Engineer: The target is a DUF6876 domain-containing protein from Roseomonas.

Target sequence: MEWLGVGLQVAFAERLRQDLAGYRDAEPAGRHHHAGVTLQLTEGVMHLANEAGCFWLLDQVCAAQDDPAVRRLTVQIWTLGVSRDRSAALACGDGRGRVLHDRAIAWTDFPLTAVALRVEAGLVALRSER

Starting minibinder: MKEMTDEEVERLVRRNAARMLELIAEGQKPPEEVVEMFRSRLEDLYKYYRISERGKEIIARAIREAAEAVRQ

Every structure and binding outcome here is computed rather than measured.

Does the binder mutation p.Tyr48Phe leave predicted binding intact?

Analyst: No, it is predicted to impair binding severely. Binder Tyr48, in helix 2, rests against target His32 and Phe55 and hydrogen-bonds to His32. Phenylalanine lacks the hydroxyl for that bond, but the variant cannot be placed reliably, so its contacts are unknown. Tyr48 stays.

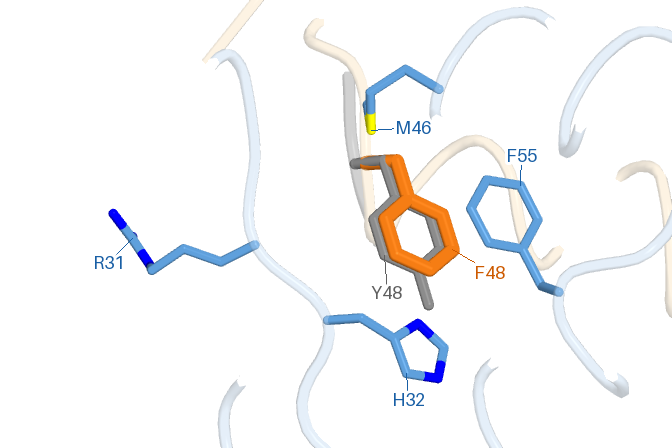
The p.Tyr48Phe variant laid onto the earlier pose near target His32 and Phe55, with the old side chain gray, the new one orange and target residues blue. Each close-up shows one of several predicted models, with close polar atoms joined by dashes; the discussion ignores those that don't recur across predictions.

Engineer: How should p.Glu22Leu rank against the starting design?

Analyst: Far above it in predicted binding, making it the current lead. In helix 1, binder Glu22 only grazes target Gly5, Leu8 and Gln9, whereas leucine settles against all three. Binder Arg19 also gains hydrogen bonds to the target backbone at Glu51 and Ala52. The uncharged patch may be a poor neighbor for a carboxylate.

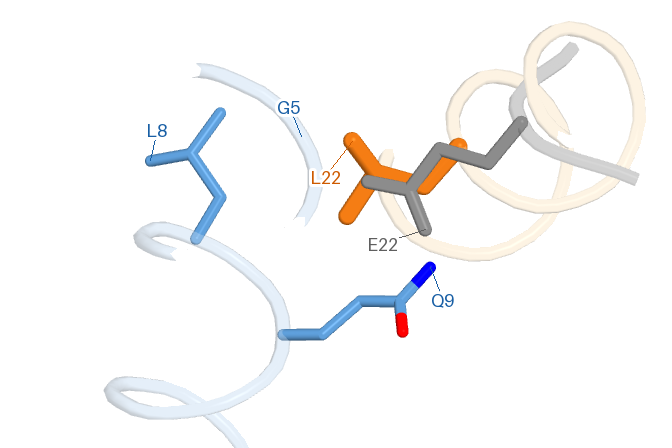
Mutation p.Glu22Leu beside target Gly5, Leu8 and Gln9.

Engineer: Do p.Leu22Met and p.Leu23Phe together disrupt association?

Analyst: Yes, predicted association is badly disrupted. Binder Leu22 contacts target Gly5, Leu8 and Gln9, and binder Leu23 contacts target Trp107 and Asp109. The variant has no dependable pose. The replacements may fit poorly, but neither can be blamed alone. Both leucines stay.

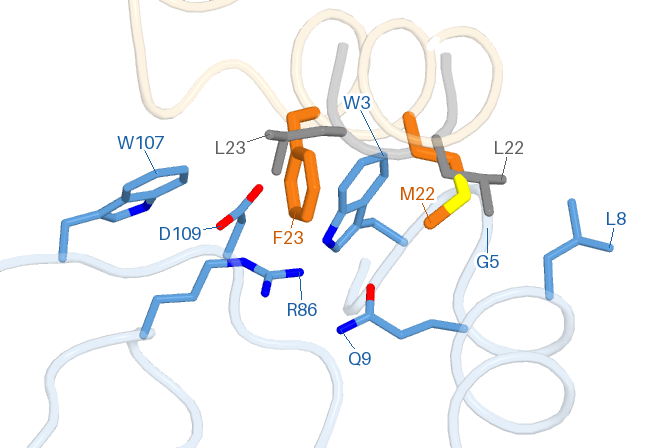
Mutations p.Leu22Met and p.Leu23Phe near target Gly5, Gln9, Trp107 and Asp109.

Engineer: Does binding get worse or better with p.Tyr49Asn?

Analyst: Better, by prediction, and this becomes the current lead. Binder loop residue Tyr49 lies against target Met46 and Asn50 and hydrogen-bonds to Asn50. Asparagine keeps only the bond, while binder Met4 takes up packing against Asn50. The salt bridge to target Glu51 also passes from binder Arg15 to Arg11. A small polar side chain seems sufficient here.

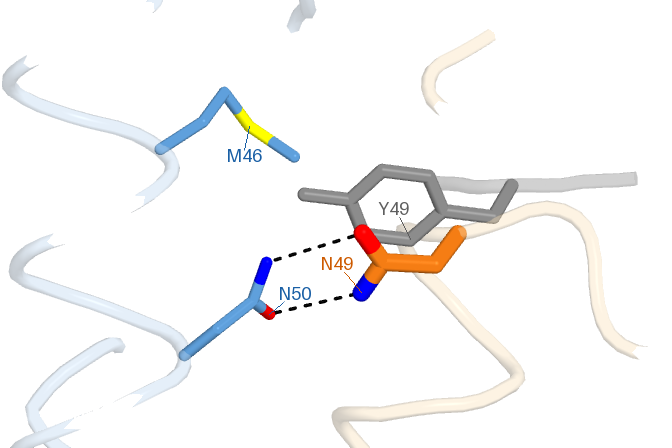
Mutation p.Tyr49Asn beside target Met46 and Asn50.

Engineer: What happens to affinity with p.Leu21Tyr?

Analyst: Predicted affinity holds steady. Neither side chain at this helix 1 position makes lasting contact with the target, which probably explains the indifference. Leu21 stays.

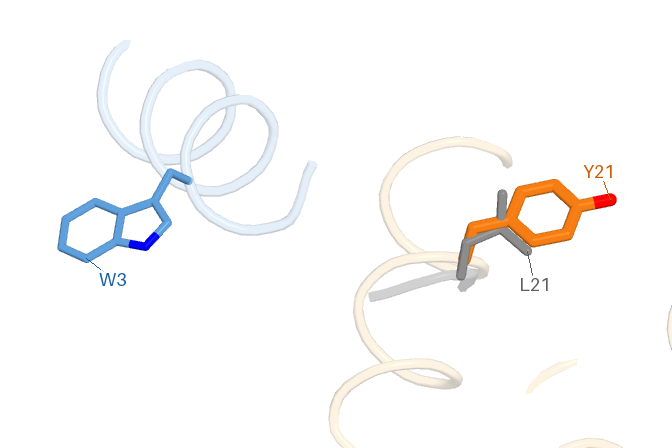
Mutation p.Leu21Tyr shown with target Trp3.

Engineer: Does p.Arg41Ser leave binding intact?

Analyst: No, modelled binding suffers greatly. Binder Arg41, in helix 2, presses against target Gly53 and forms a salt bridge with target Asp109. Short, neutral serine scarcely reaches Gly53 and loses the bridge, suggesting that reach and positive charge matter. Arg41 stays.

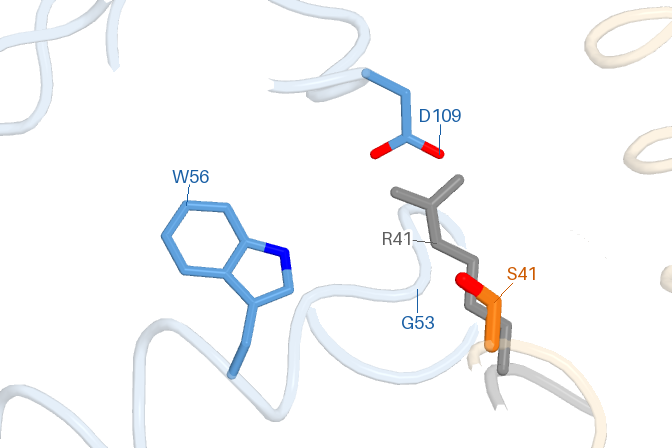
Mutation p.Arg41Ser near target Gly53 and Asp109.

Engineer: Where does p.Leu22Val rank against the current lead?

Analyst: Level with it in predicted binding. Binder Leu22 now contacts just target Gln9, and valine makes no persistent contact. The earlier gain may therefore owe more to removing glutamate than to leucine's packing. Leu22 stays.

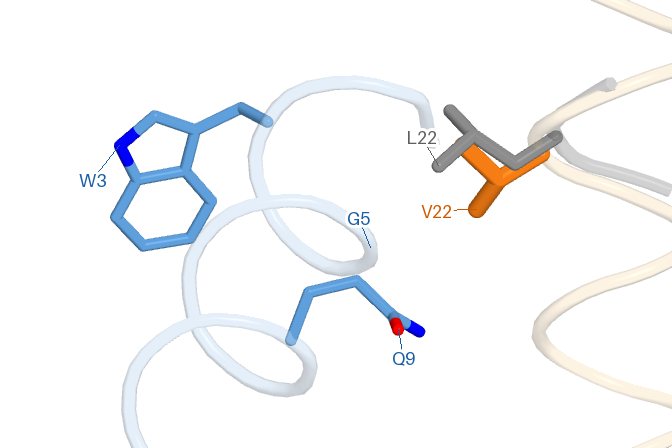
Mutation p.Leu22Val with target Trp3, Gly5 and Gln9.

Engineer: Does p.Arg15Lys disrupt association?

Analyst: No, predicted association is essentially unaffected. Both side chains extend from helix 1 to lie against target Phe12, and lysine trades a hydrogen bond to target Gln9 for one to the backbone of target Glu51. Either long, positive residue appears to serve. Arg15 stays.

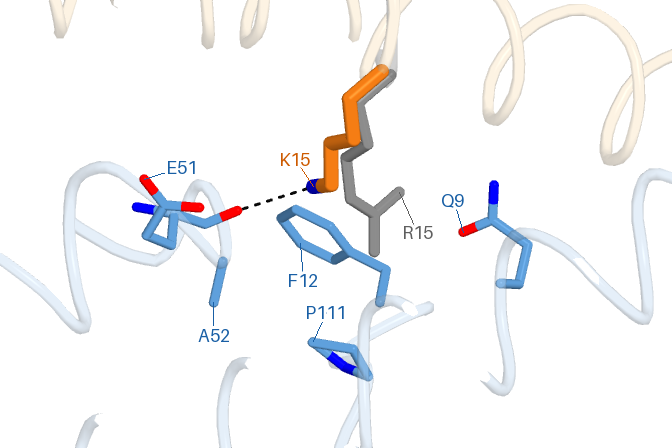
Mutation p.Arg15Lys near target Gln9, Phe12 and Glu51.

Engineer: Is binding worse or better with p.Lys29Tyr?

Analyst: Much worse, the prediction says. Both residues at this loop position touch target Trp107, so the local contacts do not explain the drop. Elsewhere, binder Arg19 loses its hydrogen bond to target Gln9 and binder Leu23 loses contact with target Asp109, perhaps reflecting a shifted fit. Lys29 stays.

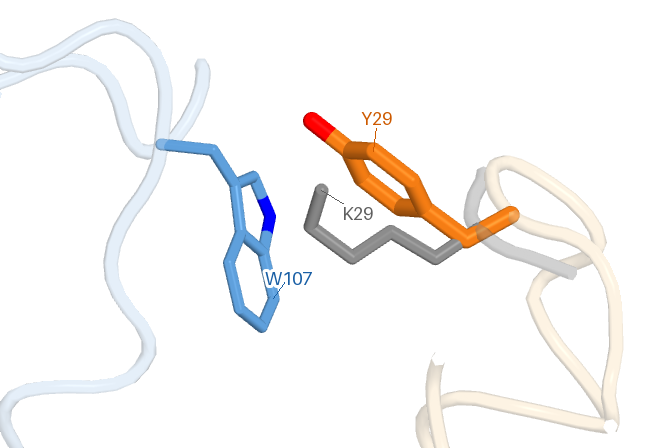
Mutation p.Lys29Tyr beside target Trp107.

Engineer: What does p.Gln28Val do to affinity?

Analyst: Computed affinity stays about the same. Binder loop residue Gln28 only brushes target Arg86 and Trp107, and valine only brushes Trp107, so there seems little to lose. Gln28 stays.

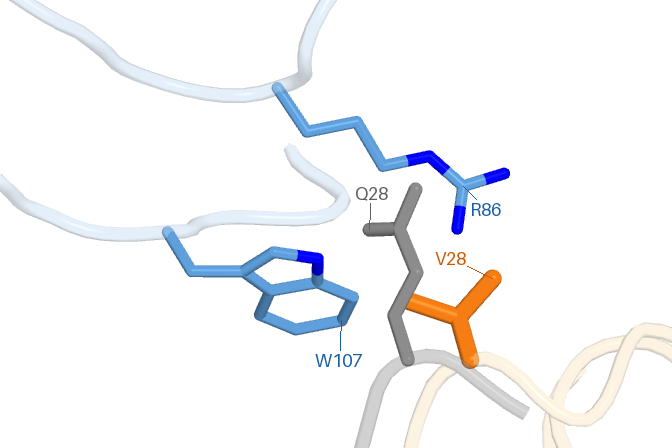
Mutation p.Gln28Val near target Arg86 and Trp107.

Engineer: Does p.Met4Tyr leave binding intact?

Analyst: No, predicted binding falls sharply. Both residues at this loop position rest on target Asn50, although binder Arg19 loses its hydrogen bond to target Gln9. A rigid ring may fit less well than flexible methionine, but the contacts give no clear cause. Met4 stays.

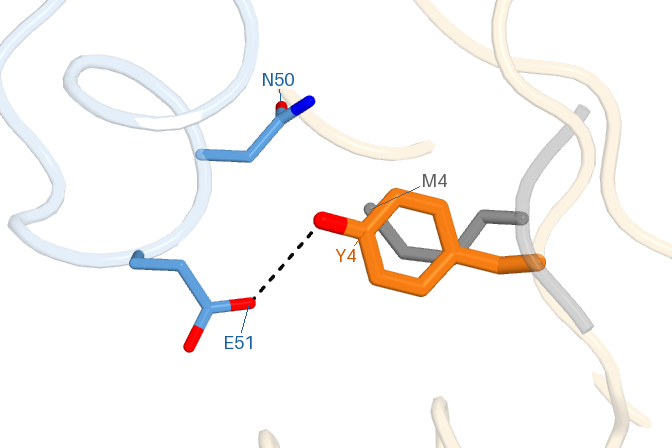
Mutation p.Met4Tyr beside target Asn50 and Glu51.

Engineer: How does p.Arg19Leu rank against the current lead?

Analyst: About level in modelled binding. Binder Arg19, in helix 1, hydrogen-bonds to target Gln9 and forms a salt bridge with target Asp109, but sits near the positive target Arg86. Leucine simply packs against Gln9 and Asp109. Relief from repulsion may offset the lost polar bonds. The mutation is not kept.

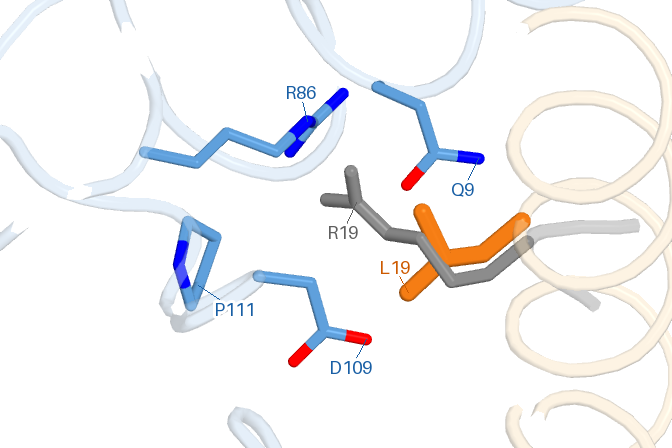
Mutation p.Arg19Leu near target Gln9, Arg86 and Asp109.

Engineer: Do p.Arg19Trp and p.Met37Ala together disrupt association?

Analyst: No, they are predicted to promote it, and both enter the current lead. Binder Trp19 gives up arginine's salt bridge and like-charge pairing, spreads across target Gln9, Arg86, Asp109 and Pro111, and hydrogen-bonds to the Asp109 backbone. In helix 2, binder Ala37 touches target Trp107 as methionine did. Binder Glu26 loses its salt bridge to target Arg86. The broad indole ring plausibly helps, but this trial isolates neither mutation.

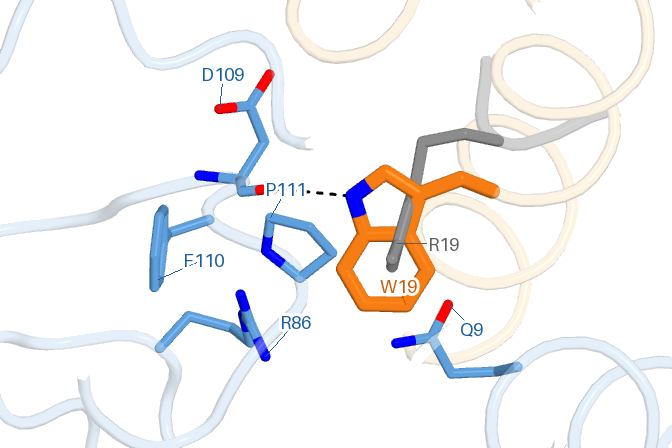
Mutation p.Arg19Trp among target Gln9, Arg86, Asp109 and Pro111.

Engineer: Does p.Leu22Ile make binding worse or better?

Analyst: Most likely neither, by prediction. Binder Leu22 now meets target Gly5, Val6 and Gln9, while isoleucine meets only Gly5. Again, the extent of packing here seems unimportant. Leu22 stays.

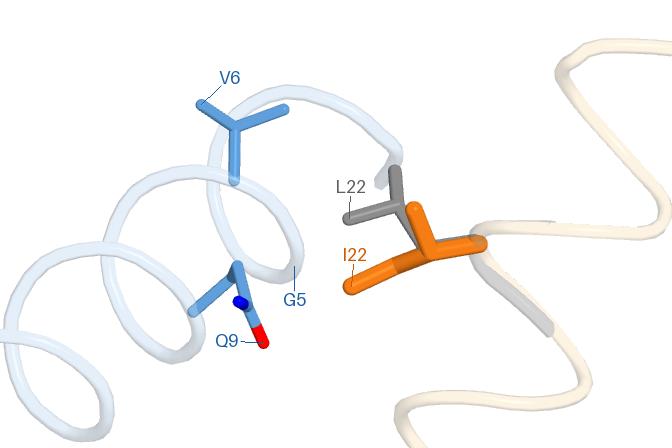
Mutation p.Leu22Ile beside target Gly5, Val6 and Gln9.

Engineer: What happens to affinity when p.Gln28Arg is introduced?

Analyst: It is expected to hold steady. Binder Gln28 now lies against target Asp85, and arginine does the same without forming a salt bridge. A new contact between binder Val34 and target Trp107 brings no evident benefit. Gln28 stays.

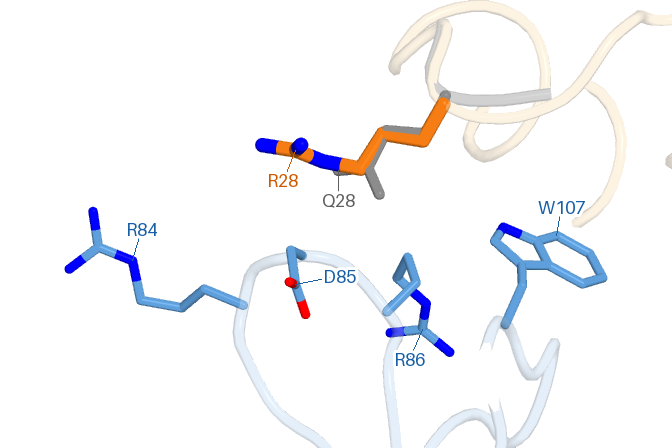
Mutation p.Gln28Arg near target Asp85, Arg86 and Trp107.

Engineer: Does p.Tyr48Phe leave binding intact in the current lead?

Analyst: No, it severely impairs predicted binding here too. Binder Tyr48 contacts target His32 and Phe55; phenylalanine keeps both and adds target Leu41 and Ala49. The hydroxyl appears important, yet tyrosine shows no hydrogen bond in this design, so the contacts leave the loss unexplained. Tyr48 stays.

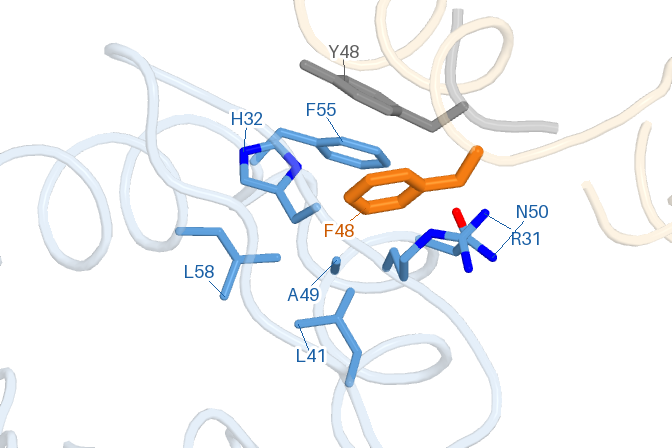
Mutation p.Tyr48Phe among target His32, Leu41, Ala49 and Phe55.

Engineer: Which design is best overall?

Analyst: The one carrying p.Arg19Trp, p.Glu22Leu, p.Met37Ala and p.Tyr49Asn. It is predicted to bind far better than the start, with a confidently modelled interface.

Its sequence: MKEMTDEEVERLVRRNAAWMLLLIAEGQKPPEEVVEAFRSRLEDLYKYNRISERGKEIIARAIREAAEAVRQ

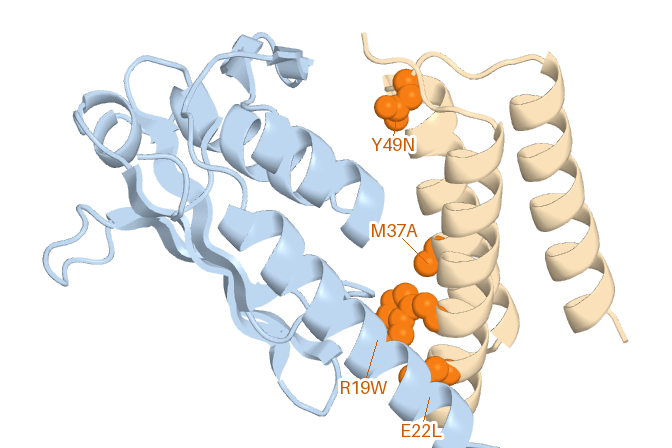
The whole final complex, with the target pale blue, the binder pale orange and side chains that differ from the start as orange spheres.

Engineer: What does this target want from a binder?

Analyst: On binder helix 2, the predictions favor tyrosine at 48 against target His32 and Phe55, and a long, positive arginine at 41 paired with target Asp109. On helix 1, they favor a branched nonpolar residue at 22, with leucine, valine and isoleucine about equal. Tryptophan at binder position 19, spanning target Gln9, Arg86, Asp109 and Pro111, is favored together with alanine at binder position 37. In the binder's loops, they favor small, polar Asn49 and flexible Met4 at target Asn50, and Lys29 along target Trp107.

Binder positions 15, 21 and 28 tolerate the substitutions tried without predicted gain. The predictions argue against glutamate at 22, serine at 41, phenylalanine at 48, tyrosine at 4 or 29, and methionine at 22 combined with phenylalanine at 23.